A leucine on a strand of the target, a NUDIX hydrolase from Actinomycetes, offers a binder both a hydrophobic side chain and an accessible backbone. The site extends from this strand to nearby helices, including the one at the target's C-terminus. The binder is a nanobody (VHH).

Target sequence: MEETSAGGLVLDTASAAANAALIARRDKRGRLLWSLPKGHVERDETTEEAAVREVAEETGVTGAVLGPLGTIDFWFVAGEARVHKTVHHFLLLRTSGDLSDDDIEVAEVAWVPLSEVVRRLAYADERRLLDGVPTILADAS

Starting nanobody: EVQLVESGGGLVQAGGSLRLSCVASGITVGKVIMAWYRQPPGNERDWVATINKKRIFYADSVKGRFTVSRDNAKNTLYLQMNSLEPEDTATYYCWDFLNEIWGQGTLVTVSS

Here is the predicted structure of the unmutated complex.
Amino acid sequence: MEETSAGGLVLDTASAAANAALIARRDKRGRLLWSLPKGHVERDETTEEAAVREVAEETGVTGAVLGPLGTIDFWFVAGEARVHKTVHHFLLLRTSGDLSDDDIEVAEVAWVPLSEVVRRLAYADERRLLDGVPTILADAS
Amino acid sequence: EVQLVESGGGLVQAGGSLRLSCVASGITVGKVIMAWYRQPPGNERDWVATINKKRIFYADSVKGRFTVSRDNAKNTLYLQMNSLEPEDTATYYCWDFLNEIWGQGTLVTVSS
């Protein structure tokens, strides 16, 4: 079985000095686990469109795609089925909207300095995606 | 002041090719992050490709068919579109991410 999701890292400016929007969900013990916004790609939707939509739904921020950050894929078991899940991530630039935690599944949203995102993220696969940000920004100026 | 002017759009049959141009003033094409977007009739703008100083990134829907290039002497960004499909029908825009400036757009219509 195959599942496809998309999400992204939305920046408030297109620079290394930017802040990025992260979301948090609570684990069983009530601790906040910080992650990148993401969700299922809908029928007739590209992964880029889904990333923009899911970021807006979960953070309140609408973004324009700067480029691909990479793909995380993994296997899990749901009932008796083995599911291969693929999550396509994009770097986005905020064009409108302010942070909102209106999504019932999201406990918190925050702007996090880009330099601190790796430390804040709970999941190693997502932390590795940050390696691609300098390549997309290409502003080592 | 920054200006971006797209050109080269038109009517083309499926399977055909077109090259779009984006002439820039007020910025240096090779030194800023720029992109091509497209807006199909009645739809939102979709990302097509991004070019920065070192790399070019493409949306999966156009990878292998579209090629971005630039001519620094003419301060111009190009989009070479091959193997066009009716789904490629859209107004195509170039975008300057630093100044957040769009061009006026150039219409591409792909007939079946």
């Amino acid at each position: 079985m195959e599942e496809t999701s998309a999400g992204g890292l939305v920046l408030d400016t297109a620079s290394a000095a930017a802040n990025a929007a992260l979301i948090a969900r609570r684990d069983k013990r009530g601790r906040l686990l910080w992650s990148l916004p993401k969700g299922h790609v809908e029928r007739d939707e590209t992964t880029e469109e889904a990333a923009v939509r899911e970021v807006a739904e979960e953070t309140g921020v609408t973004g324009a795609v700067l480029g691909p950050l990479g793909t995380i894929d993994f296997w899990f078991v749901a009932g008796e089925a083995r599911v291969h899940k693929t999550v396509h991530h994009f770097l986005l630039l905020r064009t409108s909207g302010d942070l909102s935690d209106d999504d019932i599944e999201v406990a918190e949203v925050a702007w996090v300095p880009l330099s601190e995102v790796v430390r804040r993220l709970a999941y190693a696969d997502e932390r590795r995606l940050l390696d691609g940000v300098p390549t997309i920004l290409a502003d080592a100026s | 002041e920054v200006q971006l002017v797209e050109s080269g759009g038109g009517l083309v049959q499926a399977g055909g090719s077109l090259r779009l141009s984006c002439v820039a003033s007020g910025i240096t094409v090779g030194k800023v992050i720029m992109a091509w977007y497209r807006q199909p009739p009645g739809n939102e703008r979709d990302w097509v490709a991004t070019i920065n100083k070192k790399r070019i990134f493409y949306a999966d829907s156009v990878k292998g068919r579209f090629t971005v290039s630039r001519d620094n002497a003419k301060n111009t960004l190009y989009l070479q579109m091959n193997s066009l499909e009716p789904e490629d029908t859209a107004t195509y825009y170039c975008w300057d991410f630093l100044n957040e400036i769009w061009g006026q757009g150039t219409l591409v219509t792909v007939s079946s």

All structures and binding effects described here are computed, and none is measured. Residues are numbered sequentially along each chain, not by an antibody scheme.

At the start, that leucine, target L66, lies against binder T50 and F97. Binder W47 covers target E48, V65, G67 and P68, while binder I33, N52, R55 and F57 meet the target's C-terminal stretch from T135 to A138. Each step makes one substitution in the parent, the best design so far.

Step 1. The binder with A59P, in CDR2, should bind the target far less avidly than the parent. The alanine only grazes target E48, yet with proline the nanobody has no reliable placement. So slight a contact does not explain the loss; proline may instead distort the local backbone. A59 stays.

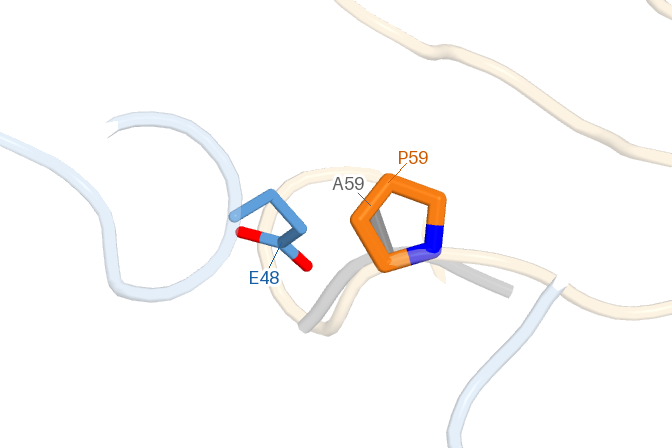
Binder A59P beside target E48, with the old side chain in gray, the new one in orange and the target in blue. Dashes in these pictures mark polar contacts in a single prediction; the text follows the consensus of the predictions, so the two can differ.

Step 2. The predicted verdict on N52L, in CDR2, is improved binding. Asparagine hydrogen-bonds to the backbone of target T135 and I136 and touches A138, whereas leucine rests against target D139 and A140. Binder K53 gains a backbone-to-backbone hydrogen bond with target D139, and binder R55 gains a bond to the backbone of target T135.

Along the strand, binder T50 moves its hydrogen bond from the backbone of target L66 to that of V65, which binder Y37 releases, and binder W47 leaves target G67. The gain may owe as much to this resettling as to the leucine's own packing. N52L is carried forward.

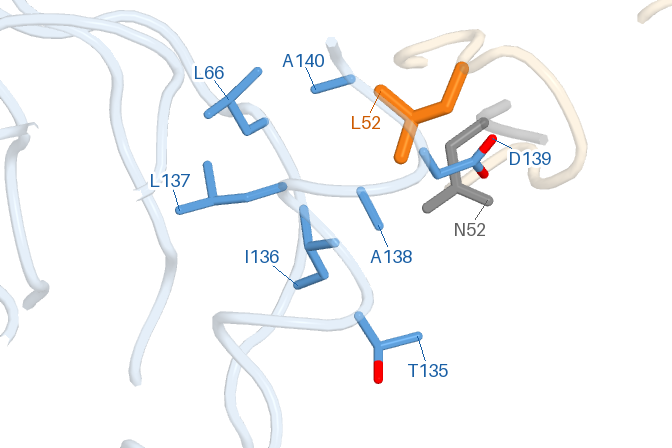
Binder N52L with target L66 and the stretch from T135 to A140.

Step 3. Once T50D is introduced in CDR2, the modelled interaction weakens sharply. Threonine bonds to the backbone of target V65 and sits against L66, while the aspartate variant finds no convincing binding mode. A likely cause is the cost of burying a negative charge beside a leucine and backbone carbonyls. T50 stays.

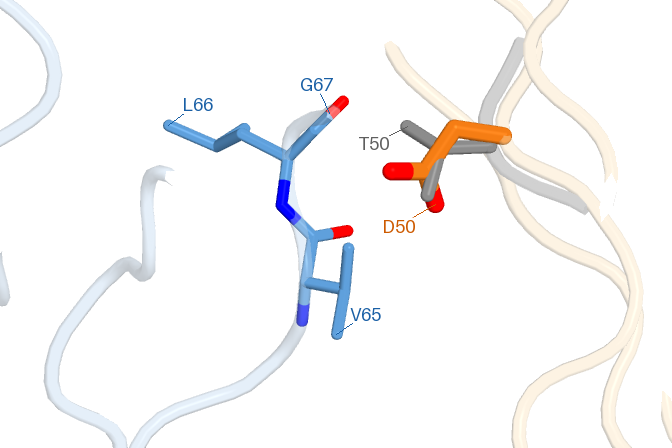
Binder T50D laid onto the parent's pose, with target V65, L66 and G67.

Step 4. With I33L in CDR1, the binder is expected to hold the target much more loosely. In the parent, isoleucine bridges target L66 and A140, linking the strand to the C-terminal helix. With leucine the complex is uncertain. The two are alike in size and hydrophobicity, so the position of the branch probably matters. I33 is kept.

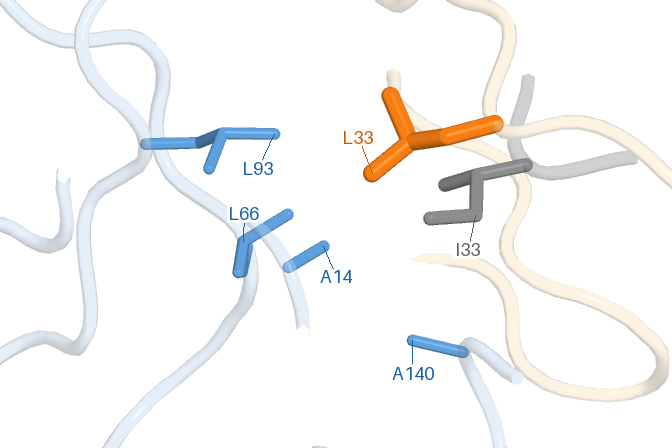
Binder I33L among target A14, L66, L93 and A140.

Step 5. Predicted affinity after L52A, in CDR2: greatly reduced. Leucine reaches target D139 and A140, and the alanine variant cannot be placed with confidence. A lone methyl group seems too short to fill the space against the end of the helix. L52 stays.

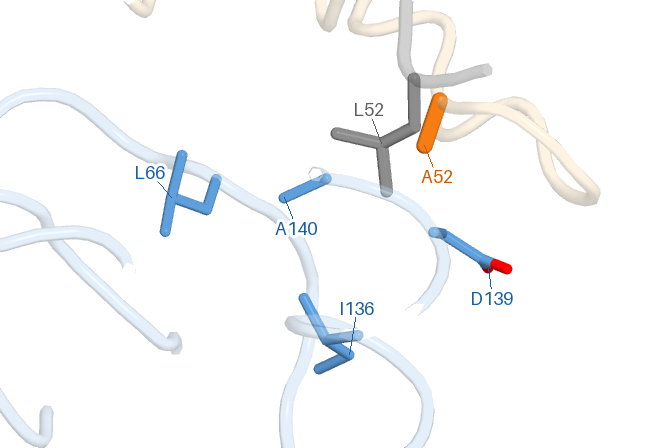
Binder L52A with target L66, I136, D139 and A140.

Step 6. The computed effect of L52Y, judged against the parent, is a large reduction in binding. Leucine's contacts with target D139 and A140 give way to an unresolved interface. Tyrosine's rigid, hydroxyl-tipped ring may be too bulky for a space that appears to suit a medium aliphatic side chain. The parent is unchanged.

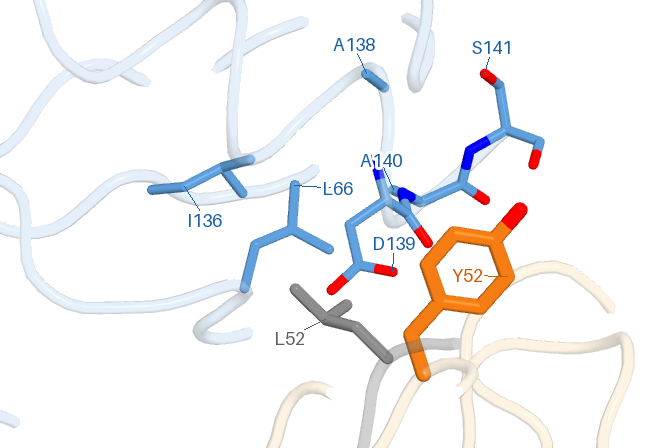
Binder L52Y laid onto the parent's pose, with target L66, I136 and A138 to S141.

Step 7. The binder with F97K, in CDR3, should bind much less avidly than the parent. Phenylalanine covers a nonpolar patch formed by target A64, V65, L66 and L93, and no dependable complex emerges with lysine. Presumably a flexible chain cannot replace the broad ring, and its charge finds no partner on the patch. F97 is kept.

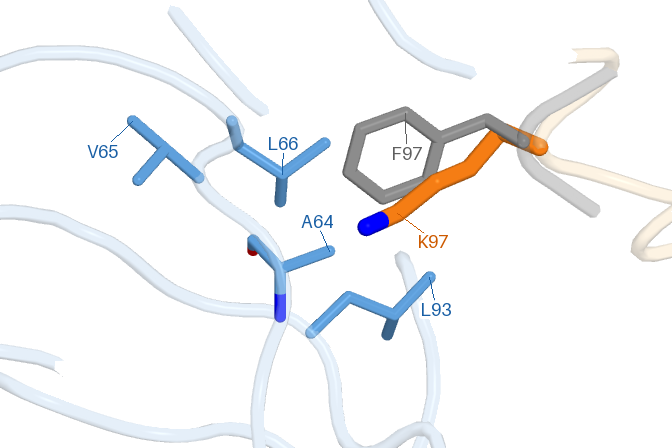
Binder F97K laid onto the parent's pose, with target A64, V65, L66 and L93.

Step 8. The modelled verdict on I33Y, in CDR1, is greatly reduced binding. Isoleucine fits between target L66 and A140, whereas tyrosine leaves the nanobody's placement in doubt. Since both an isomer and a larger aromatic fare poorly, the position appears to need isoleucine's compact, beta-branched shape. I33 stays.

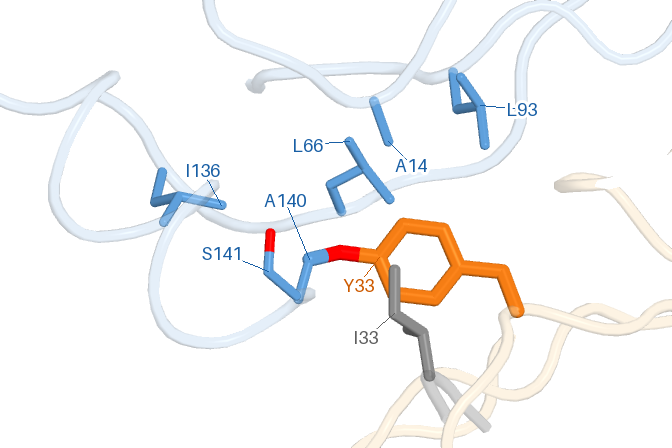
Binder I33Y among target A14, L66, L93, I136, A140 and S141.

Step 9. Once E100Q is introduced in CDR3, the predicted interaction strengthens. Glutamate makes only glancing contact with target R94 and T95. Glutamine settles against target T95 and hydrogen-bonds to its backbone, plausibly because an amide can donate a hydrogen bond where a carboxylate cannot.

Across the interface, binder R55 loses its bond to the backbone of target T135 and a salt bridge with target D139, and now simply leans on that aspartate. E100Q joins N52L in the parent.

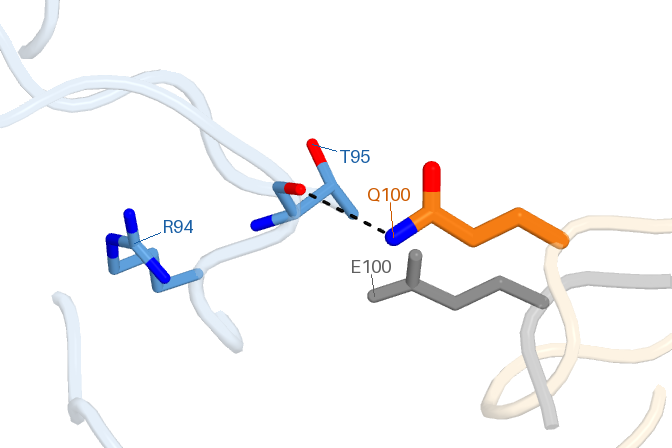
Binder E100Q beside target R94 and T95.

Step 10. With R55T in CDR2, the binder is expected to hold the target more tightly. Arginine lies against target T135 and D139, and its main chain hydrogen-bonds to D139. Threonine gives up the packing, keeps the main-chain bond and adds a side-chain bond to the same aspartate. A short hydroxyl-bearing residue may engage this acid at less cost in flexibility than a long arginine. R55T is carried forward with N52L and E100Q.

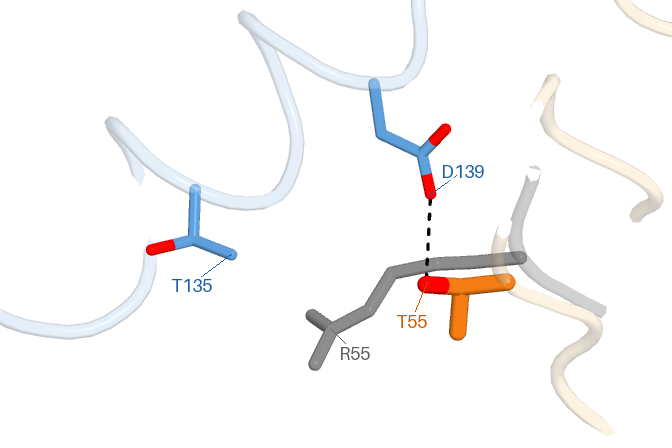
Binder R55T beside target T135 and D139.

Step 11. Computed affinity after L52A, now tried in the updated parent: greatly reduced. Alanine still touches target D139 but loses leucine's contact with A140. Binder K53 loses one main-chain bond to target D139, and binder W95 leaves target T95.

Meanwhile binder Y37 and T50 regain their bonds to the backbone of target V65 and L66, respectively, and binder W47 returns to target G67. These are contacts of the starting design, which suggests that leucine helps hold the arrangement reached in step 2. L52 is kept.

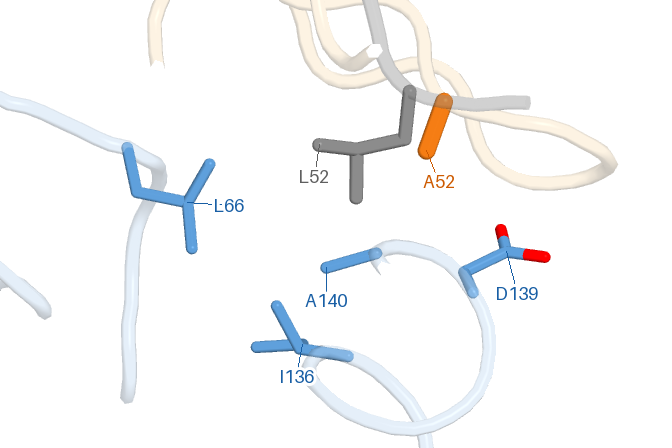
Binder L52A among target L66, I136, D139 and A140.

Step 12. The predicted effect of F57N, in CDR2, is a large reduction in binding relative to the parent. The ring spans target G67 and P68 on the strand and I136 on the helix. The asparagine variant yields no trustworthy complex, probably because a small polar amide cannot cover this nonpolar surface. F57 stays.

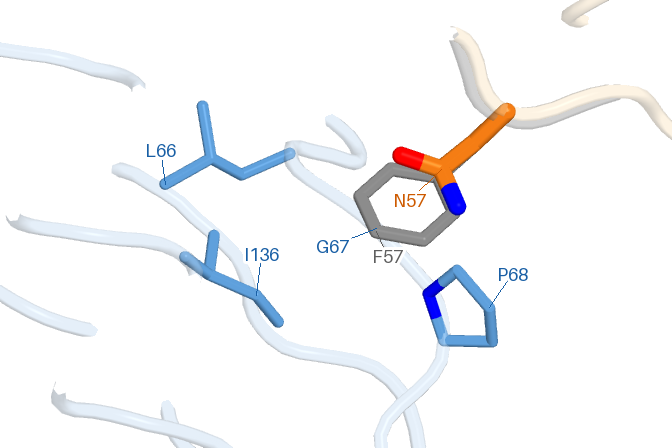
Binder F57N laid onto the parent's pose, with target L66, G67, P68 and I136.

Step 13. The binder with L52Y, this time alongside Q100 and T55, should bind far less avidly than the parent. Leucine fits against target D139 and A140, while tyrosine again leaves the binding mode undefined. The same result in two backgrounds supports the idea that the ring is a poor fit here. L52 remains.

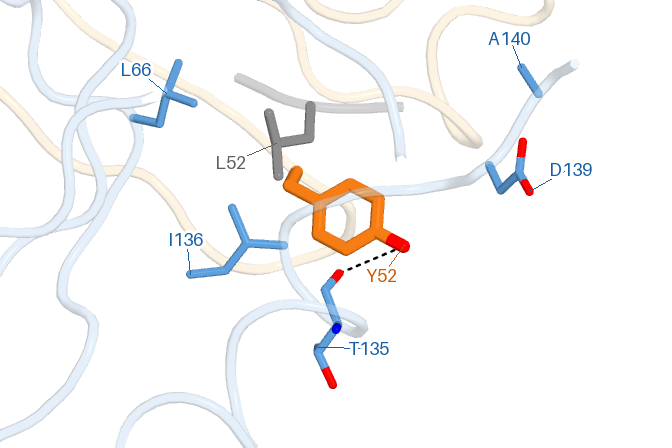
Binder L52Y with target L66, T135, I136, D139 and A140.

Step 14. The computed verdict on F57A is sharply reduced binding. Without the ring that covers target G67, P68 and I136, the nanobody has no well-supported position. Alanine is nonpolar and still fares poorly, so lost ring surface is a likelier common cause at this position than asparagine's polarity alone. F57 is kept.

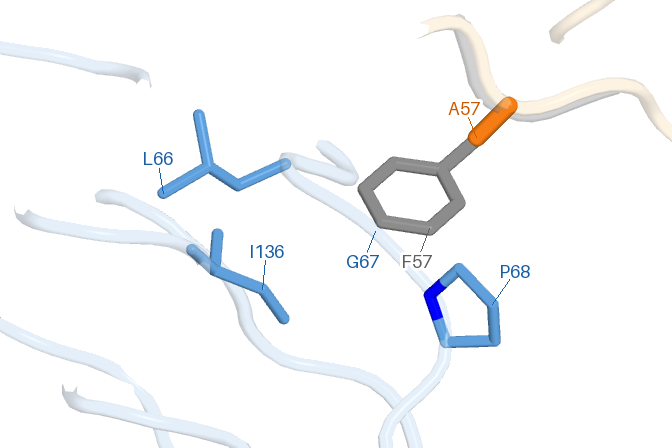
Binder F57A laid onto the parent's pose, with target L66, G67, P68 and I136.

Step 15. Once K53R is introduced in CDR2, the modelled interaction weakens greatly. Both residues pair backbone to backbone with target D139, touch target S141 and bond to its backbone. Arginine, however, lacks lysine's additional main-chain bond to D139 and rests against that residue instead. The lost bond may contribute, but so modest a change does not fully explain the drop. K53 stays.

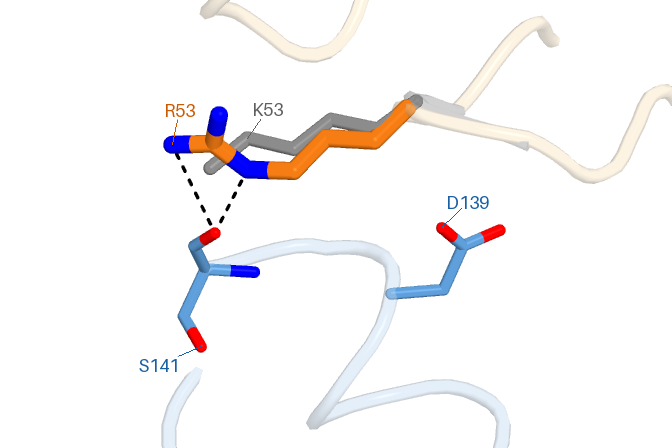
Binder K53R beside target D139 and S141.

The best design carries N52L, R55T and E100Q, and is predicted to bind far better than the starting nanobody.

Final nanobody: EVQLVESGGGLVQAGGSLRLSCVASGITVGKVIMAWYRQPPGNERDWVATILKKTIFYADSVKGRFTVSRDNAKNTLYLQMNSLEPEDTATYYCWDFLNQIWGQGTLVTVSS

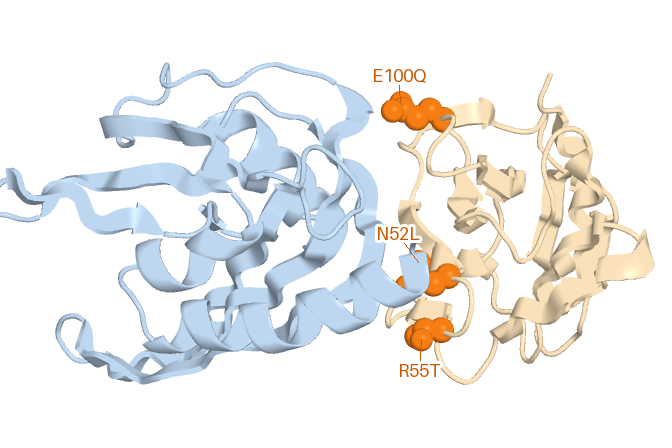
The whole final complex, with the target in pale blue, the binder in pale orange and the side chains that differ from the start as orange spheres.

Against this target, the predictions favor a closely fitted nonpolar core. Aromatic rings at binder 97 and 57 cover the target's patch of A64, V65, L66 and L93 and its surface at G67, P68 and I136, respectively. Isoleucine at binder 33 bridges target L66 and A140, a medium aliphatic leucine at binder 52 meets the end of the helix, and a neutral threonine at binder 50 bonds to the strand's backbone.

Around that core, the predictions favor well-placed hydrogen-bond donors. The main chain of binder K53, K54 and T55 gathers around target D139, joined by the threonine's hydroxyl. Glutamine is preferred to glutamate at binder 100, although in the final model it keeps only its packing against target T95. Binder W47 and W95 also make contact, and binder D46 sits near the like-charged target E49, but these positions are untested.

The changes to avoid, on the same predictions, are charges such as aspartate at binder 50 or lysine at 97, loss of the ring at 57, a much smaller or bulkier residue at 52, tyrosine at 33 and proline at 59. Even the conservative I33L and K53R carry a large predicted cost, so matching a side chain's chemical class is not enough at this site.